# Substitutions in an antibody Fv against a bacterial thioredoxin-like protein

The target's N-terminal methionine lay where the antibody's heavy and light chains met, touching both. It belonged to a bacterial thioredoxin-like fold domain-containing protein, and the site extended from it over neighboring strands, loops and helices.

Target sequence: MKEVKVLGTGCAKCKTLVAMVEQAAMRTGTAIDLEKVEDMARIIGYGVMATPALVIEGRVVHSGSLPEAGAIDRLLQES

Starting Fv: VH: QVQLVQSGAEVKKPGASVKVSCKASGYTFTDYAMHWVRQAPGQGLEWMGRIHPDSGNTKYAPRLQDRVTMTRDTSTSTVYMELSSLRSEDTAVYYCARLSAPERDYWGQGTTVTVSS VL: DVVMTQSPLSLPVTLGQPASISCKSSQSLSRGGGNTYLNWFQQRPGQSPRRLIYWASKRDSGVPDRFSGSGSGTDFTLKISRVEAEDVGVYYCMQALQYPLTFGQGTRLEIK

A model of the two together, with the target as the first chain:
């Protein structure tokens, strides 16, 4: 499964991002290994300035806001 | 340590429904998806679907989509799989599994569901 | 759906000899040079399945180094360098690129 991580401490936006990623996986048919990362030491290790953040296959692809749903679809269908 | 503990064996008649539970412990329940996989006697493995416990969002195998429902209770760290309109070919062992990588996988002990007339 | 085809379906092996199991997918399990979403599972008699290999070639923690996975695109192989008595069971490949997740038919490994 494609590795996807949502970084954040359980905030409302973090829960929304998890839901958006799940729906994007449903729309695109992409199988994902979605992990919610809430441990602050792990979050800091990714070097993000703000949460929520979206990490796909080890790369931070979005941070500090909610991305548009179409952007997530495209990111799941690319490498 | 991570554990997935499933409910006990079930015997059902054709046309009934079954609801199997899977209680998770030893990790943050809402951080990972839970999958369901079944295995008919002497047969291979069939993926049924998955649920992400945080959102409750599901994805089902198309062959089962009309008959399967997955739910969760975050207060008890428990996932449920309900299969309706049971047929004899639904006789199987039903597994819950956490299939994350690179972390290792974890499987429940399996729940035998027997559908007989 | 991605169809996964294993061969052989039955594999009798002499203790201490190598074993090789083939898995072919109906479409490539890689996108854009990323990971290859192919897993191998072992199911010992009377037990739940256990993942041995993820991303075609990565061994899970605690899996003996006699197990190795290889392949890319549509052709994959699980190898056991020296078969031991505890290796008896059924081996499944599974694709994890797209939903629904799909398994091969299984390969029964037995000691002759």
């Amino acid at each position: 499964m494609k590795e996807v991580k949502v970084l954040g401490t359980g905030c409302a936006k973090c829960k929304t991002l998890v839901a958006m990623v799940e729906q994007a996986a449903m729309r695109t048919g992409t199988a994902i290994d979605l992990e919610k990362v809430e441990d602050m030491a792990r979050i800091i290790g990714y070097g993000v300035m703000a949460t929520p953040a979206l990490v796909i296959e080890g790369r931070v692809v979005h941070s500090g806001s909610l991305p548009e749903a179409g952007a997530i679809d495209r990111l799941l269908q690319e490498s | 340590q991570v554990q997935l503990v499933q409910s006990g064996a079930e015997v059902k008649k054709p046309g009934a429904s079954v609801k199997v539970s899977c209680k998770a412990s030893g990790y943050t329940f809402t951080d990972y998806a839970m999958h369901w996989v079944r295995q008919a006697p002497g047969q291979g493995l069939e993926w049924m679907g998955r649920i992400h416990p945080d959102s409750g969002n599901t994805k089902y195998a198309p062959r089962l989509q009309d008959r399967v429902t997955m739910t969760r209770d975050t207060s008890t760290s428990t996932v449920y799989m309900e299969l309706s309109s049971l047929r004899s070919e639904d006789t199987a062992v039903y597994y819950c599994a956490r299939l994350s990588a690179p972390e290792r996988d974890y499987w429940g002990q399996g729940t035998t569901v027997t559908v007989s007339s | 759906d991605v169809v996964m085809t294993q061969s052989p379906l039955s594999l009798p092996v002499t203790l201490g000899q190598p074993a090789s199991i083939s898995c072919k997918s109906s479409q490539s399990l890689s996108r854009g040079g990323g990971n290859t979403y192919l897993n191998w599972f072992q199911q010992r008699p009377g037990q739940s399945p256990r993942r041995l290999i993820y991303w075609a070639s990565k061994r899970d923690s605690g899996v003996p180094d006699r197990f190795s996975g290889s392949g890319s695109g549509t052709d994959f192989t699980l190898k056991i360098s020296r078969v031991e008595a505890e290796d008896v069971g059924v081996y499944y490949c599974m694709q994890a690129l797209q939903y629904p997740l799909t398994f091969g038919q299984g390969t029964r490994l037995e000691i002759k």

All structures and changes in binding were computed, not measured. Binder residues carry H: for the heavy chain or L: for the light chain, and target residues have no prefix. Numbering is sequential along each chain, following no antibody scheme. Each variant was made from the best design so far, the incumbent, and compared with it.

## 1. H:A101→S

H:A101, in CDR-H3, hydrogen-bonded to D33 through its backbone. The predicted binding outlook for serine was negative, and the starting design stayed the incumbent.

The variant could not be placed reliably on the target. Serine can make the same backbone bond, so the cost may have come from putting a hydroxyl in a close-fitting spot.

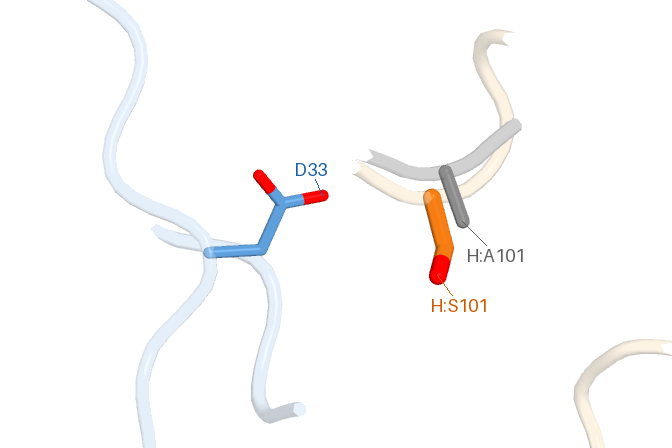
H:A101→S laid onto the earlier pose near D33, with the old side chain gray, the new one orange and the target blue. Throughout, dashed lines are the polar contacts of just the one model drawn; a bond that most other predictions lack is treated as absent in the text.

## 2. H:A33→L

H:A33, in CDR-H1, only grazed L34. With leucine there, the variant was predicted to underperform the incumbent and was dropped.

No dependable pose emerged. The space beside L34 may have been too shallow for a branched side chain.

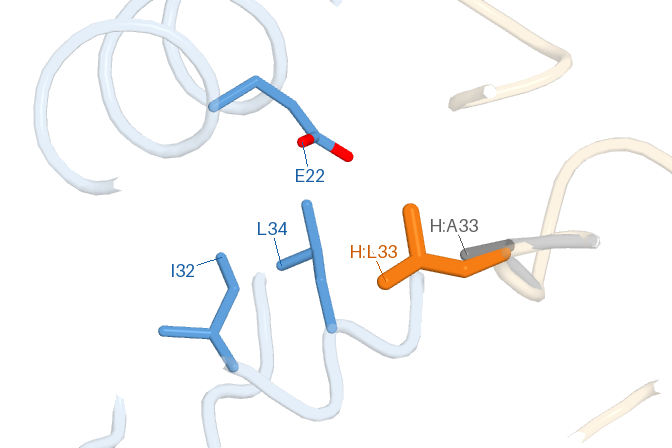
H:A33→L laid onto the earlier pose, with E22, I32 and L34.

## 3. L:Y37→A

L:Y37, in CDR-L1, rested against M1, K2 and E57 and hydrogen-bonded to E57. The alanine variant was annotated as lowering predicted affinity and was not kept.

Its placement was uncertain. Alanine has neither ring nor hydroxyl, so it presumably gave up both the packing and the bond.

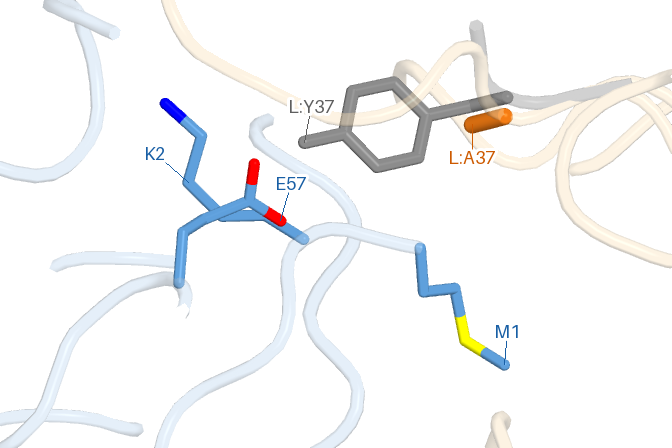
L:Y37→A laid onto the earlier pose, with M1, K2 and E57.

## 4. H:P102→R

H:P102, in CDR-H3, made only glancing contact with E3. Arginine was a large predicted gain for binding, and this variant became the incumbent.

H:R102 lay against E3 and formed a salt bridge with it, while neighboring H:A101 gained packing against E3 and D33. A long, positive side chain probably suited this acidic surface, and removing proline's constraint may also have let the loop settle closer.

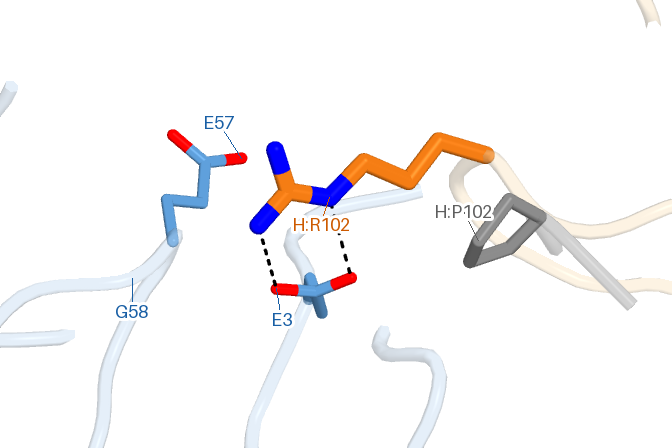
H:P102→R, with E3, E57 and G58.

## 5. H:A101→Y

H:A101 now nestled against E3 and D33, keeping its backbone bond to D33. The computed binding outlook for tyrosine was strongly negative, so alanine stayed.

The pose shifted, with H:Y101 against M1 and its backbone bonded to E57. The H:Y32 bond to E35 disappeared, as did the packing of H:H52 with L34 and H:D54 with K36. Together with the serine result, this suggested room for only a small, nonpolar side chain.

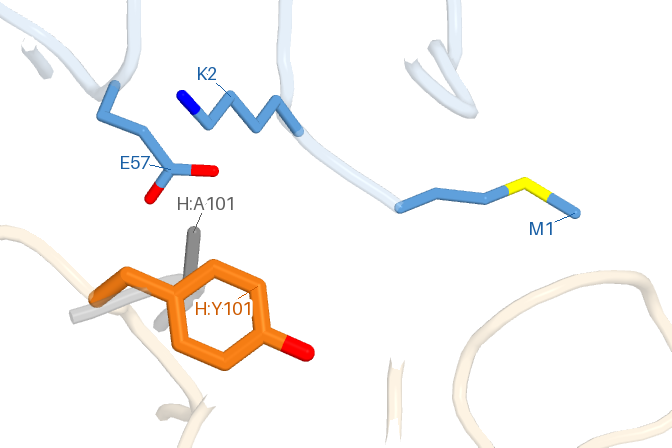
H:A101→Y, with the old binder laid onto the new pose near M1, K2 and E57.

## 6. H:L99→K

H:L99, in CDR-H3, lightly brushed M1 and D33. The lysine variant stood far below the incumbent in predicted binding and was discarded.

The binder adopted a different pose, in which H:K99 scarcely reached E3. Leucine may have supported the loop from within, where a charge would be costly even near an acidic target surface.

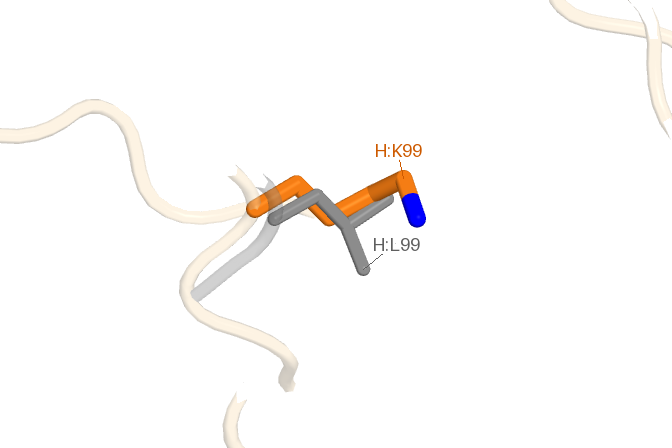
H:L99→K, with the old binder laid onto the new pose and no target residue close enough to draw.

## 7. H:H35→L

H:H35, in CDR-H1, had only marginal contact with M1 in the incumbent. The leucine variant was annotated as sharply lowering predicted affinity and was set aside.

No reliable pose was found. So faint a contact did not explain the loss, though histidine's shape and polarity may have helped organize the surrounding loops.

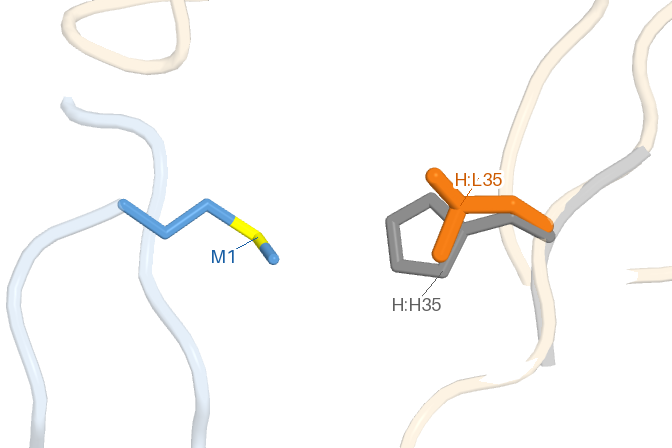
H:H35→L laid onto the earlier pose, with M1.

## 8. L:Y99→K

L:Y99, in CDR-L3, lay across T30 and A31 and shared a backbone-to-backbone hydrogen bond with G29. Lysine was a large modelled loss for binding and was not carried forward.

The complex was left poorly defined. A flexible, charged chain probably could not replace the ring's broad packing surface.

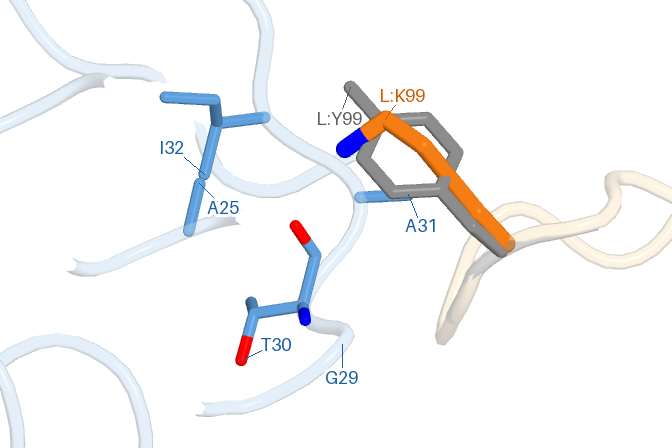
L:Y99→K laid onto the earlier pose, with A25, G29, T30, A31 and I32.

## 9. H:R104→P

H:R104, in CDR-H3, had no consistent contact with the target. The predicted binding outlook for proline was strongly negative, and arginine remained.

The variant had no trustworthy pose, and target contacts offered no explanation. Proline restricts the backbone, so it may have distorted the loop carrying H:A101 and H:R102.

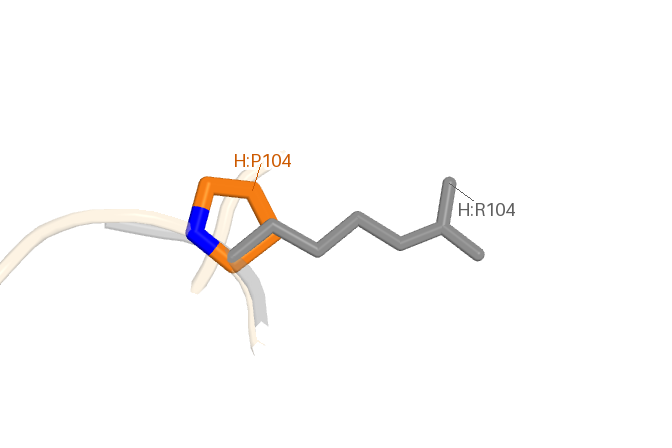
H:R104→P laid onto the earlier pose, with no target residue close enough to draw.

## 10. L:Y37→M

Methionine replaced the tyrosine that contacted M1, K2 and E57. The variant was computed to bind less well than the incumbent and was dropped.

L:M37 still packed against M1 and K2 but lost E57. Across the interface, H:D31 lost its packing and backbone bond with K36 and lay near E35 instead of E38. With alanine also unfavorable, the likely requirement was a ring that could present a hydroxyl to E57.

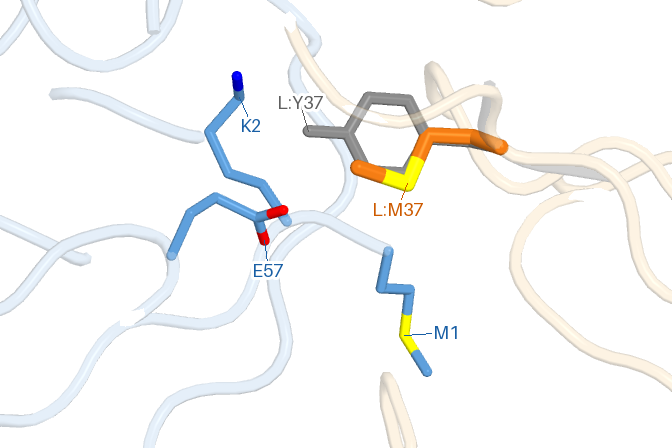
L:Y37→M, with M1, K2 and E57.

## 11. H:H35→Y

Tyrosine replaced the histidine that just reached M1. This variant was annotated as lowering expected affinity, and the incumbent stood.

H:Y35 packed against M1, and L:W55 gained a hydrogen bond to the M1 backbone, so the contacts did not account for the result. As with leucine, the substitution may have disturbed histidine's fit within the antibody.

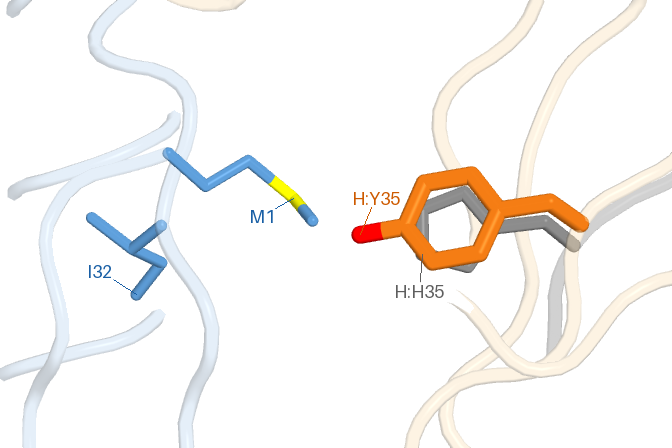
H:H35→Y, with M1 and I32.

## 12. H:D31→I

H:D31, in CDR-H1, held K36 through packing, a salt bridge and a bond between backbones, although it sat near the like-charged E38. Isoleucine was a large predicted loss for binding and was not kept.

The variant's position could not be established. Any relief from repulsion was probably outweighed by losing the salt bridge and putting a hydrophobic group among charged residues.

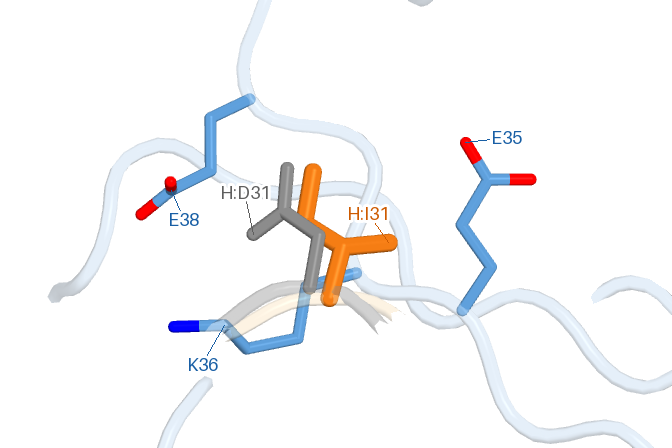
H:D31→I laid onto the earlier pose, with E35, K36 and E38.

## 13. L:R31→L

L:R31, in CDR-L1, hydrogen-bonded to T30 and leaned on Q77. The modelled binding outlook for leucine was about neutral, leaving the incumbent in place.

L:L31 merely skimmed K2, L76, Q77, E78 and S79. Arginine's contacts apparently contributed little net benefit, perhaps because water competed for them.

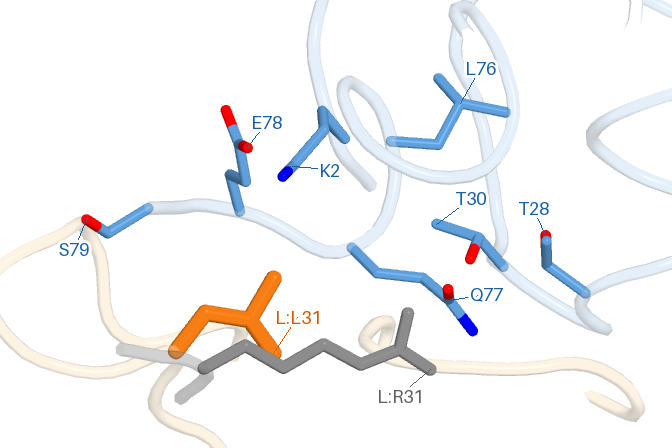
L:R31→L, with K2, T28, T30 and L76 through S79.

## 14. H:H52→F

H:H52, in CDR-H2, sat against E22 and L34. The phenylalanine variant was predicted to trail the incumbent by a wide margin and was discarded.

No convincing pose resulted. Phenylalanine is larger and lacks histidine's hydrogen-bonding nitrogens, which probably made it a poor neighbor for the E22 carboxylate.

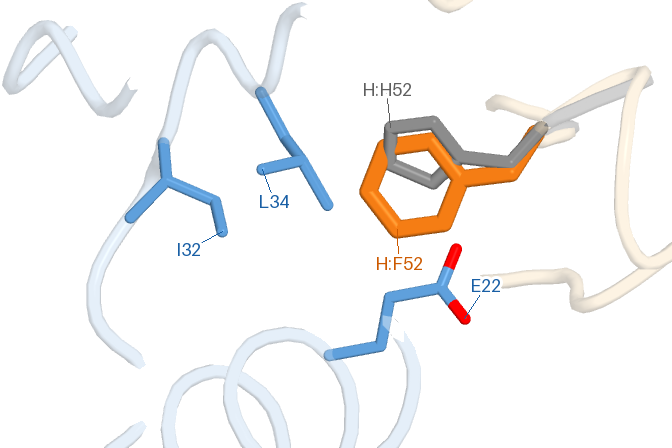
H:H52→F laid onto the earlier pose, with E22, I32 and L34.

## 15. L:Y99→L

Leucine replaced the tyrosine that covered T30 and A31 and paired its backbone with G29. The variant was annotated as greatly lowering computed affinity, so tyrosine stayed.

Its binding mode was unresolved. Since neither lysine nor hydrophobic leucine served, the position seemed to depend on tyrosine's flat ring, its hydroxyl or both.

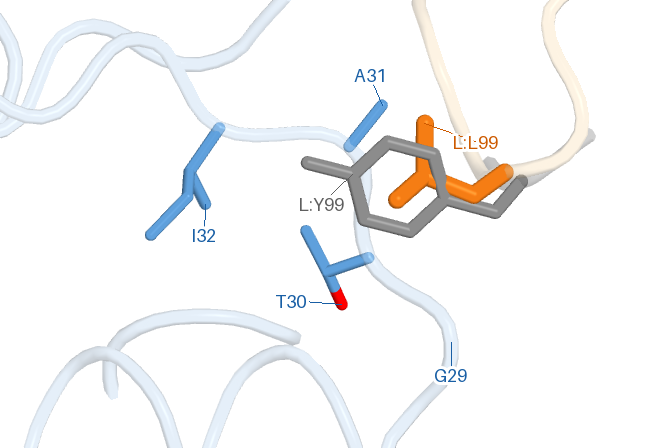
L:Y99→L laid onto the earlier pose, with G29, T30, A31 and I32.

## 16. L:N35→V

L:N35, in CDR-L1, hydrogen-bonded to E57. Valine was a large computed loss for binding and was left behind.

The variant could not be positioned with any certainty. Valine's side chain cannot donate that bond, and its branching may also have strained this glycine-rich loop.

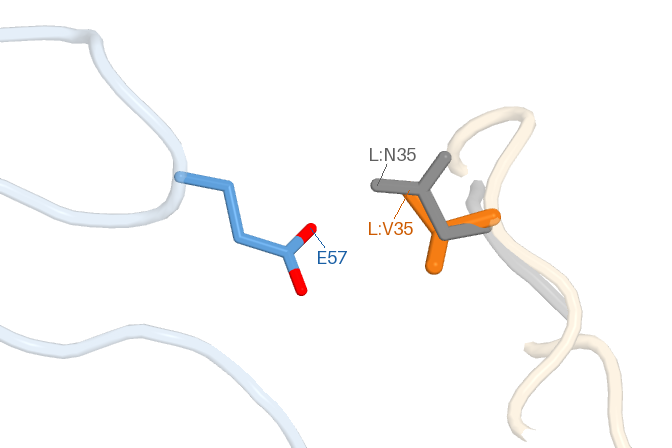
L:N35→V laid onto the earlier pose, with E57.

## 17. H:S100→R

H:S100, in CDR-H3, hydrogen-bonded to D33. The predicted binding outlook for arginine was positive, and this variant became the incumbent.

H:R100 packed against D33 and formed salt bridges with D33 and E35, while H:A101 gained packing with M1. Meanwhile, H:D31 lost its packing and backbone bond with K36, and its like-charged neighbor changed from E38 to E35. Charge pairing along the acidic strand probably outweighed those losses.

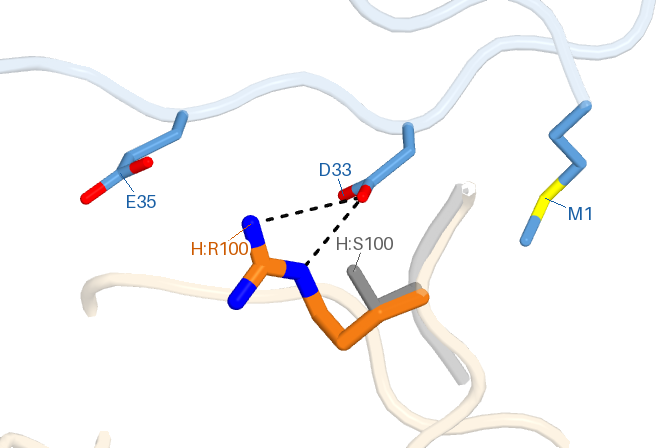
H:S100→R, with M1, D33 and E35.

## The resulting design

The best design carried H:P102→R and H:S100→R and was predicted to bind far better than the starting Fv. Its interface was modelled with confidence.

Final Fv: VH: QVQLVQSGAEVKKPGASVKVSCKASGYTFTDYAMHWVRQAPGQGLEWMGRIHPDSGNTKYAPRLQDRVTMTRDTSTSTVYMELSSLRSEDTAVYYCARLRARERDYWGQGTTVTVSS VL: DVVMTQSPLSLPVTLGQPASISCKSSQSLSRGGGNTYLNWFQQRPGQSPRRLIYWASKRDSGVPDRFSGSGSGTDFTLKISRVEAEDVGVYYCMQALQYPLTFGQGTRLEIK

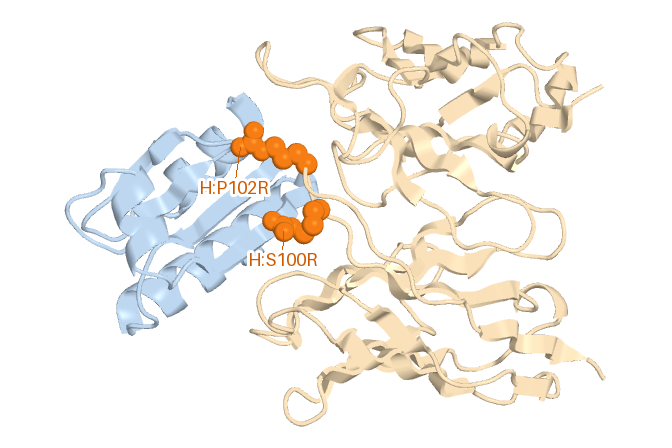
The whole final complex, with the target pale blue, the binder pale orange and the side chains from H:S100→R and H:P102→R as orange spheres.

## What the target wanted from a binder

The predictions favored positive charge in CDR-H3 where it could reach the target's acidic strands: H:R102 at E3, and H:R100 at D33 and E35. Between them, they favored the small, nonpolar H:A101 over serine or tyrosine.

On the light chain, they favored tyrosine at L:Y37, against M1, K2 and E57, and at L:Y99, over T30 and A31, along with a hydrogen-bond donor for E57 at L:N35. Backbone bonds from L:A96 to M1, L:L97 to A31 and L:Y99 to G29 appeared in both the starting and final models. L:R31 tolerated leucine.

Elsewhere on the heavy chain, they favored histidine at H:H35 and at H:H52, which bonded to the L34 backbone in the final model. Aspartate was preferred to isoleucine at H:D31, though that comparison preceded the loss of its K36 contacts. H:Y32, H:R50 and H:D54 met E35, E22 and K36 respectively, but were never varied.

The predictions argued against hydrophobic replacements for the polar partners of E22, K36 and E57, extra bulk at H:A33 or H:A101, lysine at H:L99 and proline at H:R104. Residues with little or no target contact were often still costly to change, and added contacts did not always improve predicted binding.